Student: The target is a flavodoxin-like domain-containing protein, with this sequence: MNQERGRKVKKAVILFWSQTGNTEKVAKSIQTGLAEGGFDTTLLRVQEAEEMDFYDSDLVCIGAPSYSWHPPKPVDDYLKAKFNKYKKEGRVKINAPKIPGKNALVFCTYSGPHTGIREAVPVGKYLGQFFEHLGFTVVDEWYVLSEFHGSEENSTLGRMGNIKGLPSAEDLKRIRESARNLASRL

The starting design is a 92-residue minibinder: GKSDEEIEKELKAQLKEIGFNPKKIVEILRENLKKDDNPEVLMRVVDKHYAGRAREIAEKLSPEDRAFFAALNGYYNGYGGEEALKEYKKLL

This is the structural model for those sequences.
């Protein structure tokens, strides 16, 4: 075996908040795919990530369900606290210059019973703004259709039709493959 | 009453003492809410202490306690708004 050229393994952190398990399943699939693509990965709930530094990773992935077209309050509070800390450290610079090799991936689970994916896109854009202001490049926004746990009506009669059991094993496999492909491009 | 900081400190100690006990978690939450303790502070502490286990907690609760916990949690995380507020107070 040839010795490695001393190239440092790229690091990814996958941050998520999940109440019903939908977002957690997606986060785990992303982690698996990135690891298959050669990243050293860490999976953290936002509740566990108060001391985590975004700048210690080459890729920061963050995901949340869409609650009334917003991230859940705990996710919002987490990101605002991080943003305020980084702002005090001088990380928020005019014109938000991009930092080479600092990338972000945002993902959002949604059920969209009234307006479909349009209930999720605002969340992805909102999450991405925190990272763009910090010099990260948002490399993609992934929106994952998911069962509305606790409401038969919202899971069967909404805009997206019958979404019970989503994300499916097949959906999670596709997410894993997408993460592996993303890793090959970074 | 007690400040948010005092509520947080006391609740953290209570949760550490009981460990993972869904019925006792709900009993503590009801007791504190009856004292007019801030529901946002209470649920922030519970969410952090039992991160990722909210569904596991709910699954181990009686139907009435589960409804209470779901409503309170929905109020906290922004899912249920004023309806969730009314619902958990009804179930105190």
């Amino acid at each position: 075996m040839n010795q490695e050229r001393g190239r440092k393994v790229k690091k990814a952190v996958i941050l998520f908040w999940s109440q019903t398990g939908n977002t957690e399943k997606v986060a785990k699939s992303i982690q698996t795919g990135l690891a298959e693509g050669g990243f050293d990965t860490t999976l953290l709930r936002v509740q566990e990530a108060e001391e985590m530094d975004f700048y210690d990773s080459d890729l920061v992935c963050i995901g949340a369900p869409s609650y009334s077209w917003h991230p859940p309050k705990p996710v919002d509070d987490y990101l605002k606290a991080k943003f305020n800390k980084y702002k005090k450290e001088g990380r928020v610079k005019i014109n938000a210059p991009k930092i080479p090799g600092k990338n972000a991936l945002v993902f959002c689970t949604y059920s969209g019973p009234h307006t479909g994916i349009r209930e999720a896109v605002p969340v992805g854009k909102y999450l991405g703004q925190f990272f763009e202001h910090l010099g990260f490049t948002v490399v993609d926004e992934w929106y994952v259709l998911s069962e509305f746990h606790g409401s038969e009506e919202n899971s069967t009669l909404g805009r997206m039709g019958n979404i019970k059991g989503l994300p499916s094993a097949e959906d999670l496999k596709r997410i894993r493959e997408s993460a592996r492909n993303l890793a090959s491009r970074l | 009453g007690k400040s948010d900081e005092e509520i947080e400190k006391e609740l953290k100690a209570q949760l550490k003492e009981i460990g993972f006990n869904p019925k006792k978690i709900v009993e503590i939450l009801r007791e504190n809410l009856k004292k007019d303790d801030n529901p946002e502070v209470l649920m922030r502490v519970v969410d952090k202490h039992y991160a990722g286990r909210a569904r596991e907690i709910a699954e181990k609760l009686s139907p009435e306690d589960r409804a209470f916990f779901a409503a309170l949690n929905g109020y906290y995380n922004g899912y249920g708004g004023e309806e969730a507020l009314k619902e958990y107070k009804k179930l105190l």

How does it sit on the target?

Tutor: Every structure and binding outcome we discuss is a computed prediction, not a measurement. On the binder's third helix, E40 and K48 form salt bridges with target K73 and E50, and D47 hydrogen-bonds to target Q47. Binder A51, in the following loop, also rests against that glutamine, while R55 on the fourth helix bonds to the backbone of target T20. On the fifth helix, Y76 meets target P74, and N77 lies against target W17 and Y67, sharing a backbone hydrogen bond with target K73. Just beyond, binder Y79 contacts target Y67 and F148.

Student: What's the binding verdict on D47A in the binder?

Tutor: Unfavorable: much weaker predicted binding. Alanine lacks the carboxylate that bonds to target Q47, and the binder can no longer be placed reliably. That suggests the aspartate anchors the interface. The starting sequence remains our working design.

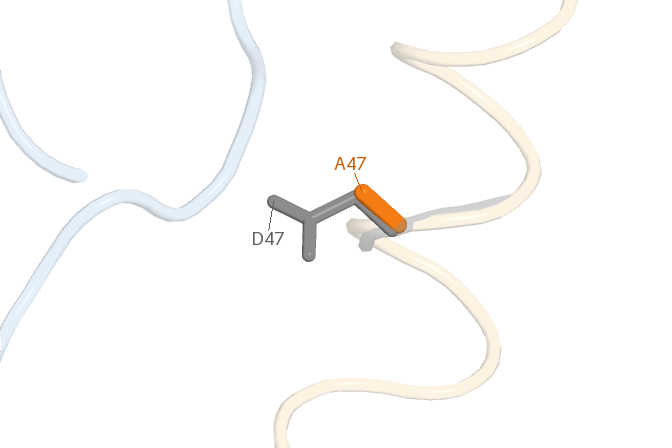
Close-up of D47A, with the old binder laid onto the new pose; throughout, old side chains are gray, new ones orange and any target residues blue. Only one of the repeated predictions is pictured each time, with dashes for its possible hydrogen bonds; the discussion ignores those that don't recur across predictions.

Student: Predict the consequence of A51L for target engagement.

Tutor: Probably no real change. Leucine trades alanine's contact with target Q47 for contacts with target R45 and E48, including a backbone hydrogen bond to the arginine. Elsewhere, the binder gains contacts with target W17 and Q19, but its E40 stops packing against target K73. The exchange brings no clear benefit, so alanine stays.

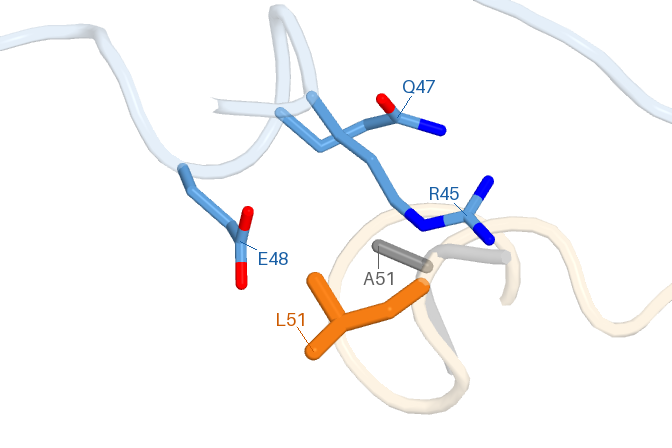
A51L with target R45, Q47 and E48.

Student: What's E40Y likely to do to binding?

Tutor: Enhance it, according to the prediction. Glutamate pairs with target K73 but also sits near the negatively charged target D77. Tyrosine still lies against the lysine and hydrogen-bonds to the aspartate, so relief from repulsion plausibly outweighs the lost salt bridge. Binder D47 also gains a bond to target W17, and binder A54 and N77 reach target Q19. This candidate becomes the working design.

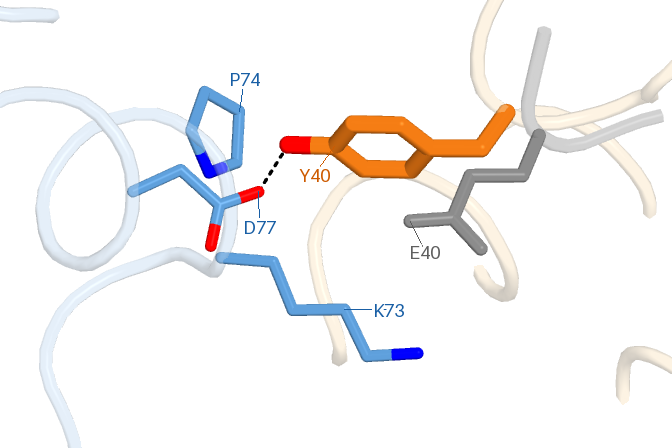
E40Y with target K73, P74 and D77.

Student: If Y75E went into the binder, would the complex be more or less stable?

Tutor: Far less stable in the model. This fifth-helix tyrosine only grazes target K73, yet with glutamate no dependable binding arrangement emerges. So slight a contact doesn't explain the loss; perhaps the ring supports the binder's own fold. Tyrosine stays.

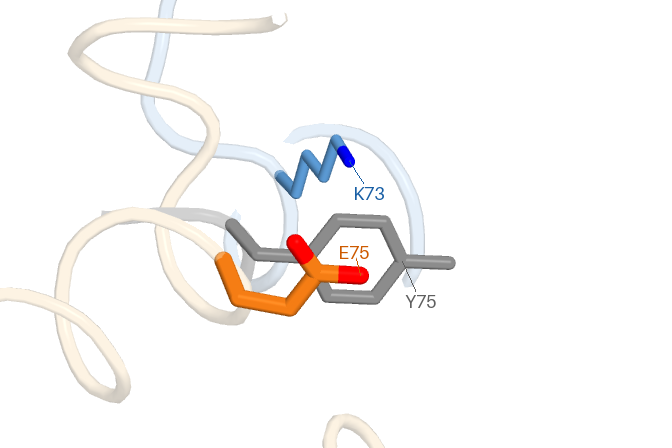
Y75E with target K73.

Student: Is binding to the target worse or better with D47K?

Tutor: Predicted to be far worse. In the working design, the aspartate hydrogen-bonds to both target W17 and Q47. Lysine is longer, oppositely charged and unable to accept such bonds, which may be why the binder's placement becomes uncertain. The mutation is dropped.

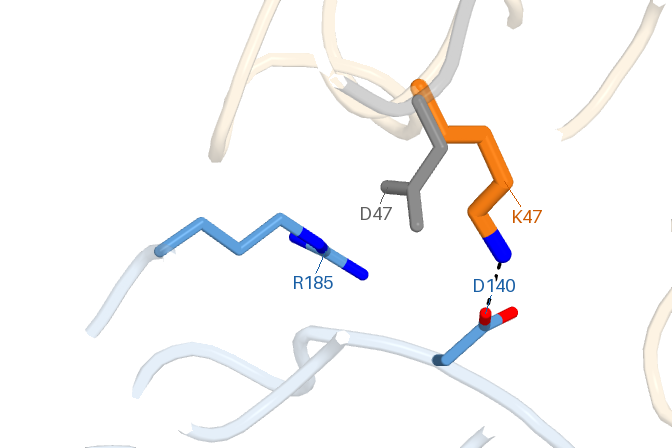
D47K, with the old binder laid onto the new pose and target D140 and R185 drawn.

Student: Do N77T and Y79L together strengthen or weaken the complex?

Tutor: They strengthen the modelled complex. Threonine keeps asparagine's packing against target W17 and Y67 and its backbone bond to target K73, but gives up the bond to target Q19. In the adjoining loop, leucine retains target Y67 and lets go of target F148. Compact, less polar side chains may fit this aromatic patch better, though neither mutation can be credited alone. Both join E40Y in the working design.

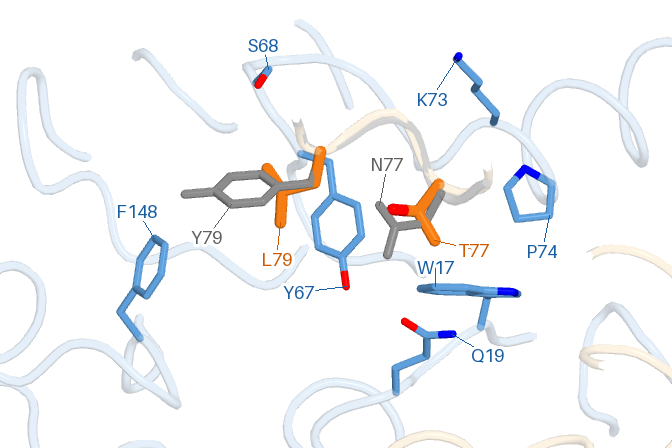
N77T and Y79L with target residues including W17, Q19, Y67, K73 and F148.

Student: What's the verdict on G52W?

Tutor: Unfavorable: computed binding is much weaker. The loop glycine just brushes target S18 and R45, while tryptophan finds no lasting contact. The binder shifts, separating its A54 from target Q19 and breaking a backbone hydrogen bond between its Y75 and target K73. The loop probably lacks room for the ring or needs glycine's flexibility. We keep glycine.

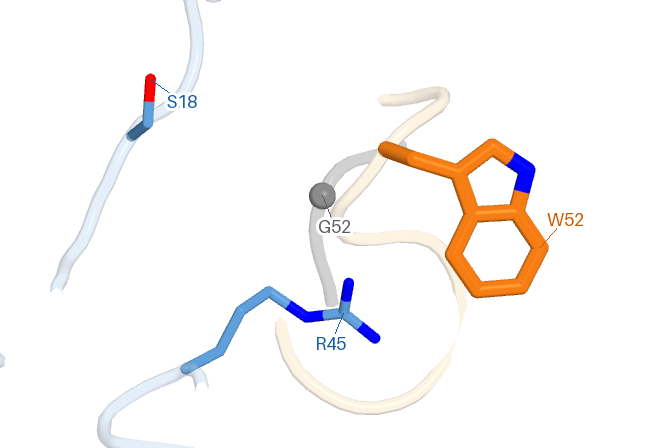
G52W with target S18 and R45.

Student: What do you predict for target engagement with D47L?

Tutor: Probably much weaker engagement. Leucine is branched like aspartate, but its side chain cannot hydrogen-bond to target W17 or Q47, and no convincing complex results. Filling the space is apparently insufficient, so the working design is unchanged.

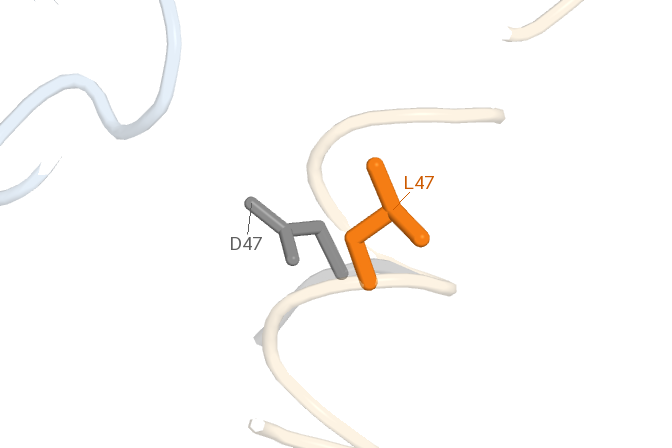
D47L, with the old binder laid onto the new pose.

Student: What's A51G likely to do to binding?

Tutor: Likely nothing, the model says. Glycine loses the contact with target Q47 and gains a backbone hydrogen bond to target R45, while binder Y75 loses its bond to target K73. With leucine also tolerated here, alanine's particular contact looks dispensable. Glycine offers no advantage, though, and isn't carried forward.

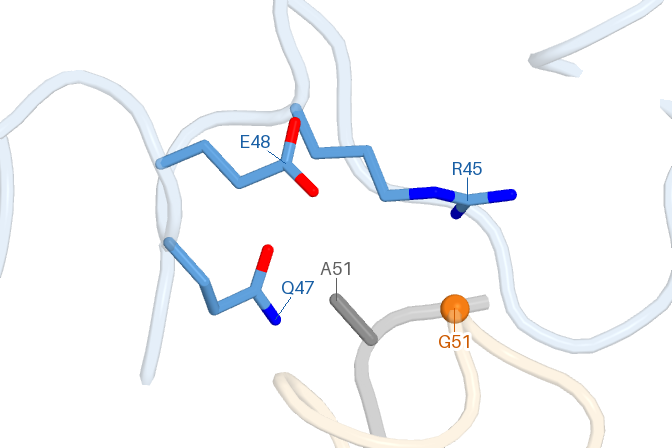
A51G with target R45, Q47 and E48.

Student: With N73L in the binder, would the complex be more or less stable?

Tutor: Less stable, by prediction. This fifth-helix asparagine hydrogen-bonds to target Q19. Leucine hardly reaches that glutamine, and binder A54 loses contact with it too. A polar partner seems to suit the target's amide here, so asparagine stays.

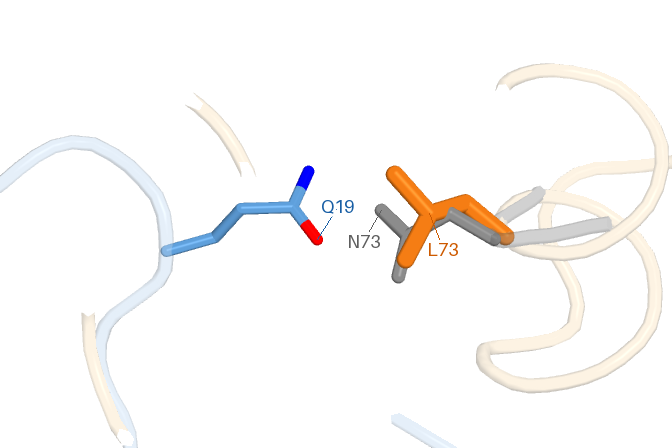
N73L with target Q19.

Student: Is binding worse or better with G52Y and Y76G together?

Tutor: Far worse in the prediction, with no trustworthy placement of the binder. One mutation puts a ring into the loop beside target S18 and R45; the other removes the ring resting on target P74 and may loosen the fifth helix. Either could be responsible, and neither is kept.

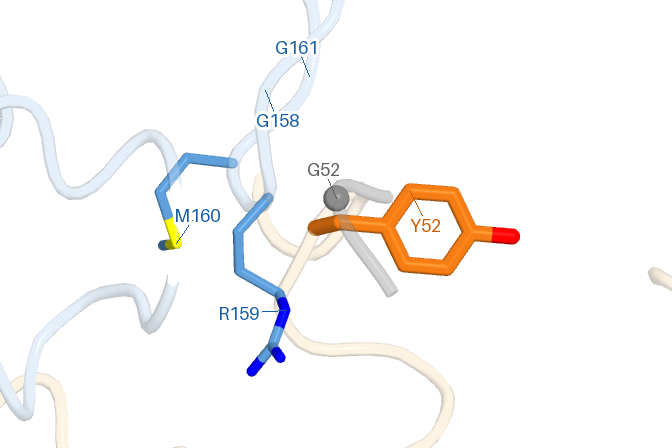
G52Y, with the old binder laid onto the new pose and target G158, R159, M160 and G161 drawn.

Student: Does combining D47Y and K48L strengthen or weaken the complex?

Tutor: It is expected to weaken it greatly. The pair removes the carboxylate that bonds to target W17 and Q47 and the charge that pairs with target E50, leaving the binding arrangement unresolved. Other replacements of binder D47 are damaging alone, so this says little about binder K48. Both original residues stay.

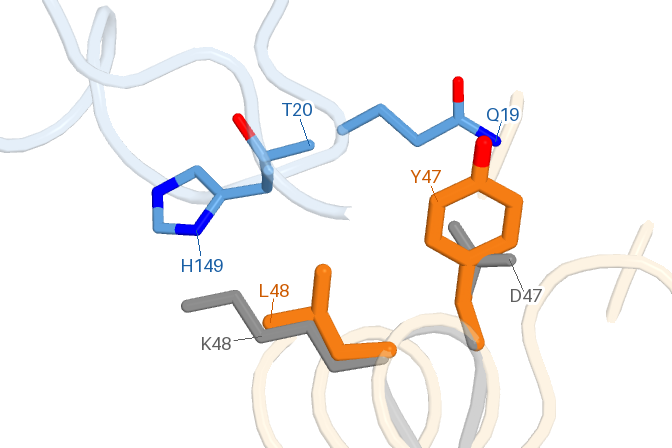
D47Y and K48L, with the old binder laid onto the new pose and target Q19, T20 and H149 drawn.

Student: What's the binding verdict on K35P?

Tutor: Unfavorable: far weaker modelled binding. Neither lysine nor proline makes a consistent target contact here, so contacts don't explain it. The position is in the binder's second helix, where proline could distort the backbone supporting the interface. This candidate is set aside.

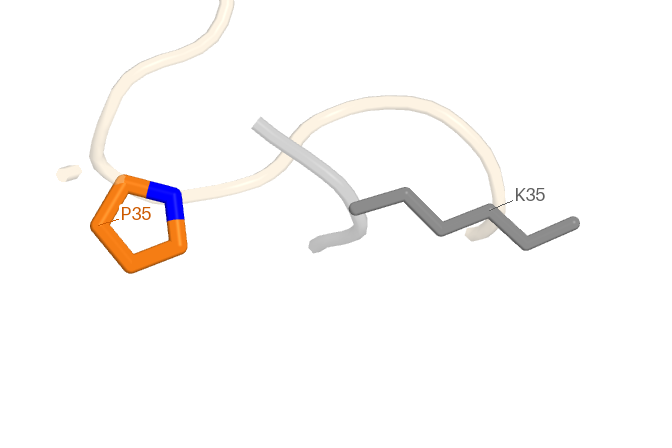
K35P, with the old binder laid onto the new pose.

Student: Predict the consequence of A54I for engagement.

Tutor: Probably stronger engagement, going by the model. Both residues pack against target Q19 from the fourth helix, but isoleucine offers more surface, and binder D47 now hydrogen-bonds to that glutamine as well. The larger side chain may help hold it in position. A54I enters the working design.

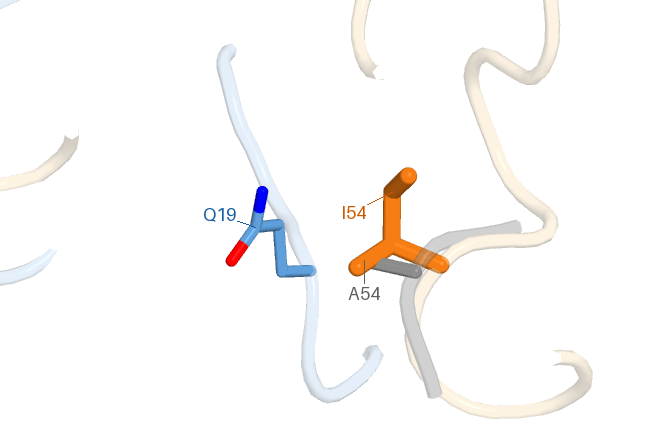
A54I with target Q19.

Student: What's T77Y likely to do to binding?

Tutor: Diminish it sharply, the prediction says. Tyrosine keeps threonine's contacts with target W17, Y67 and K73 and adds packing against target Q19, but binder N73 loses its hydrogen bond to that glutamine. The ring may crowd a useful polar interaction, so extra contact need not help. Threonine stays.

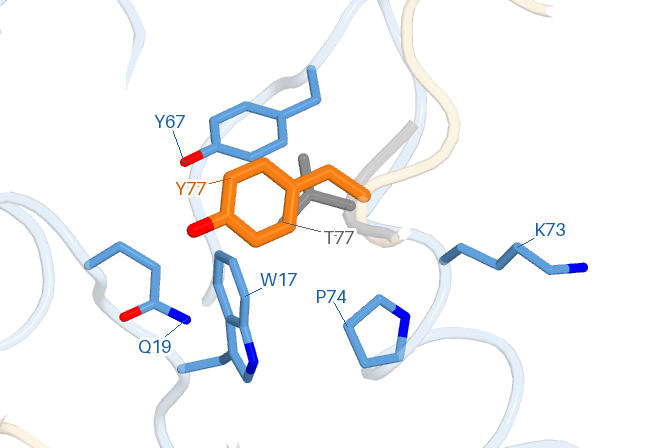
T77Y with target W17, Q19, Y67, K73 and P74.

Student: If A51D went in, would the complex be more or less stable?

Tutor: Much less stable, as computed. Aspartate loses alanine's contact with target Q47 and finds no steady replacement. The binder moves, its Y40 parting from target K73 and D77, and its D47 no longer packing against target Q47. Since leucine and glycine are tolerated in earlier candidates, charge is a likelier culprit than size, perhaps through repulsion from target E48. Alanine is retained.

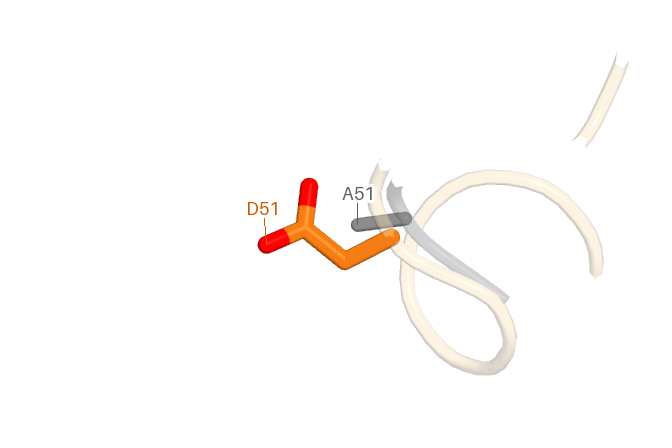
A51D, with the old binder laid onto the new pose.

Student: Is binding worse or better with Y76L?

Tutor: Predicted binding is far worse. Tyrosine lies against target P74, and aromatic faces often pair well with proline rings. Leucine is hydrophobic but lacks that flat face, which may explain why no reliable complex emerges. The working design keeps tyrosine.

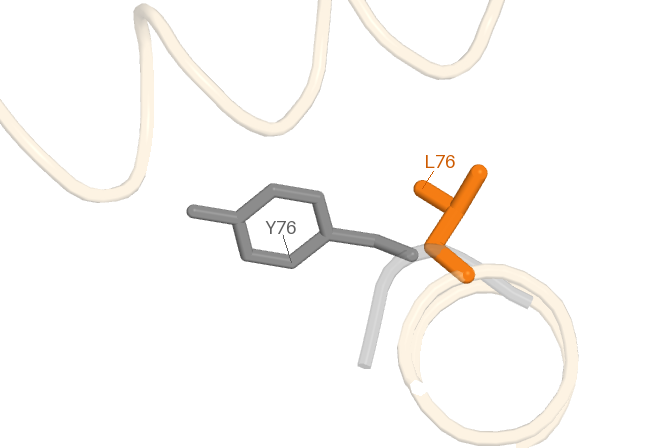
Y76L, with the old binder laid onto the new pose.

Student: Does D47P strengthen or weaken the complex?

Tutor: It weakens the modelled complex severely. The aspartate now bonds to target W17, Q19 and Q47. Proline's side chain can do none of this and may bend the third helix. As with the other replacements here, the binder has no well-defined position, pointing to the lost carboxylate as the shared cause. Aspartate stays.

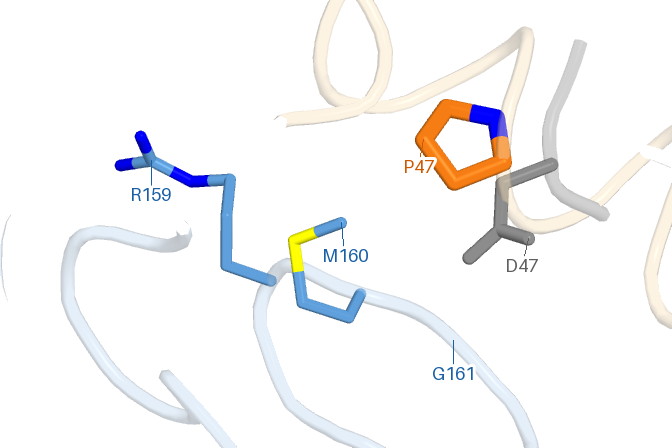
D47P, with the old binder laid onto the new pose and target R159, M160 and G161 drawn.

Student: Which candidate is best overall?

Tutor: The one carrying E40Y, A54I, N77T and Y79L. Its predicted binding is far better than the starting design's, and its interface is modelled with confidence. Its sequence is: GKSDEEIEKELKAQLKEIGFNPKKIVEILRENLKKDDNPYVLMRVVDKHYAGRIREIAEKLSPEDRAFFAALNGYYTGLGGEEALKEYKKLL

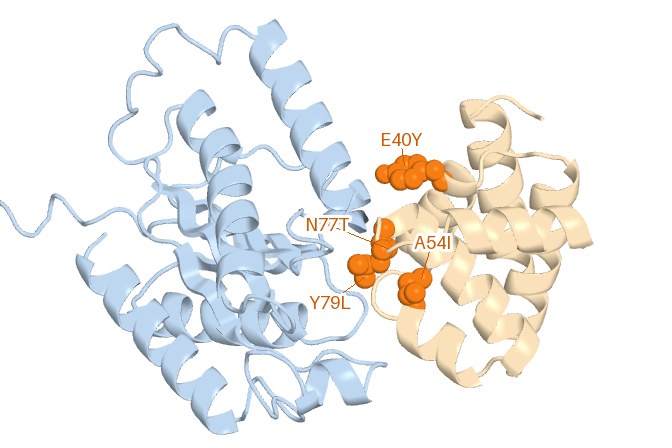
The whole final complex, with the target pale blue, the binder pale orange and the side chains that differ from the start as orange spheres.

Student: So what does this target want from a binder?

Tutor: The predictions favor a polar core: aspartate at binder position 47 bonding to target W17, Q19 and Q47, with binder N73 and I54 also holding target Q19. Around it, they favor tyrosine at binder position 40 for target K73 and D77, tyrosine at 76 for target P74, and the compact pair T77 and L79 on the patch formed by target W17 and Y67. Binder K48 and R55 keep their contacts with target E50 and T20, though no candidate isolates their worth.

They also favor keeping binder G52 and Y75, despite their modest contacts. In the binder, they argue against replacing D47, and against negative charge at 51 or 75, large rings at 52 or 77, leucine at 73 or 76, and proline at 35.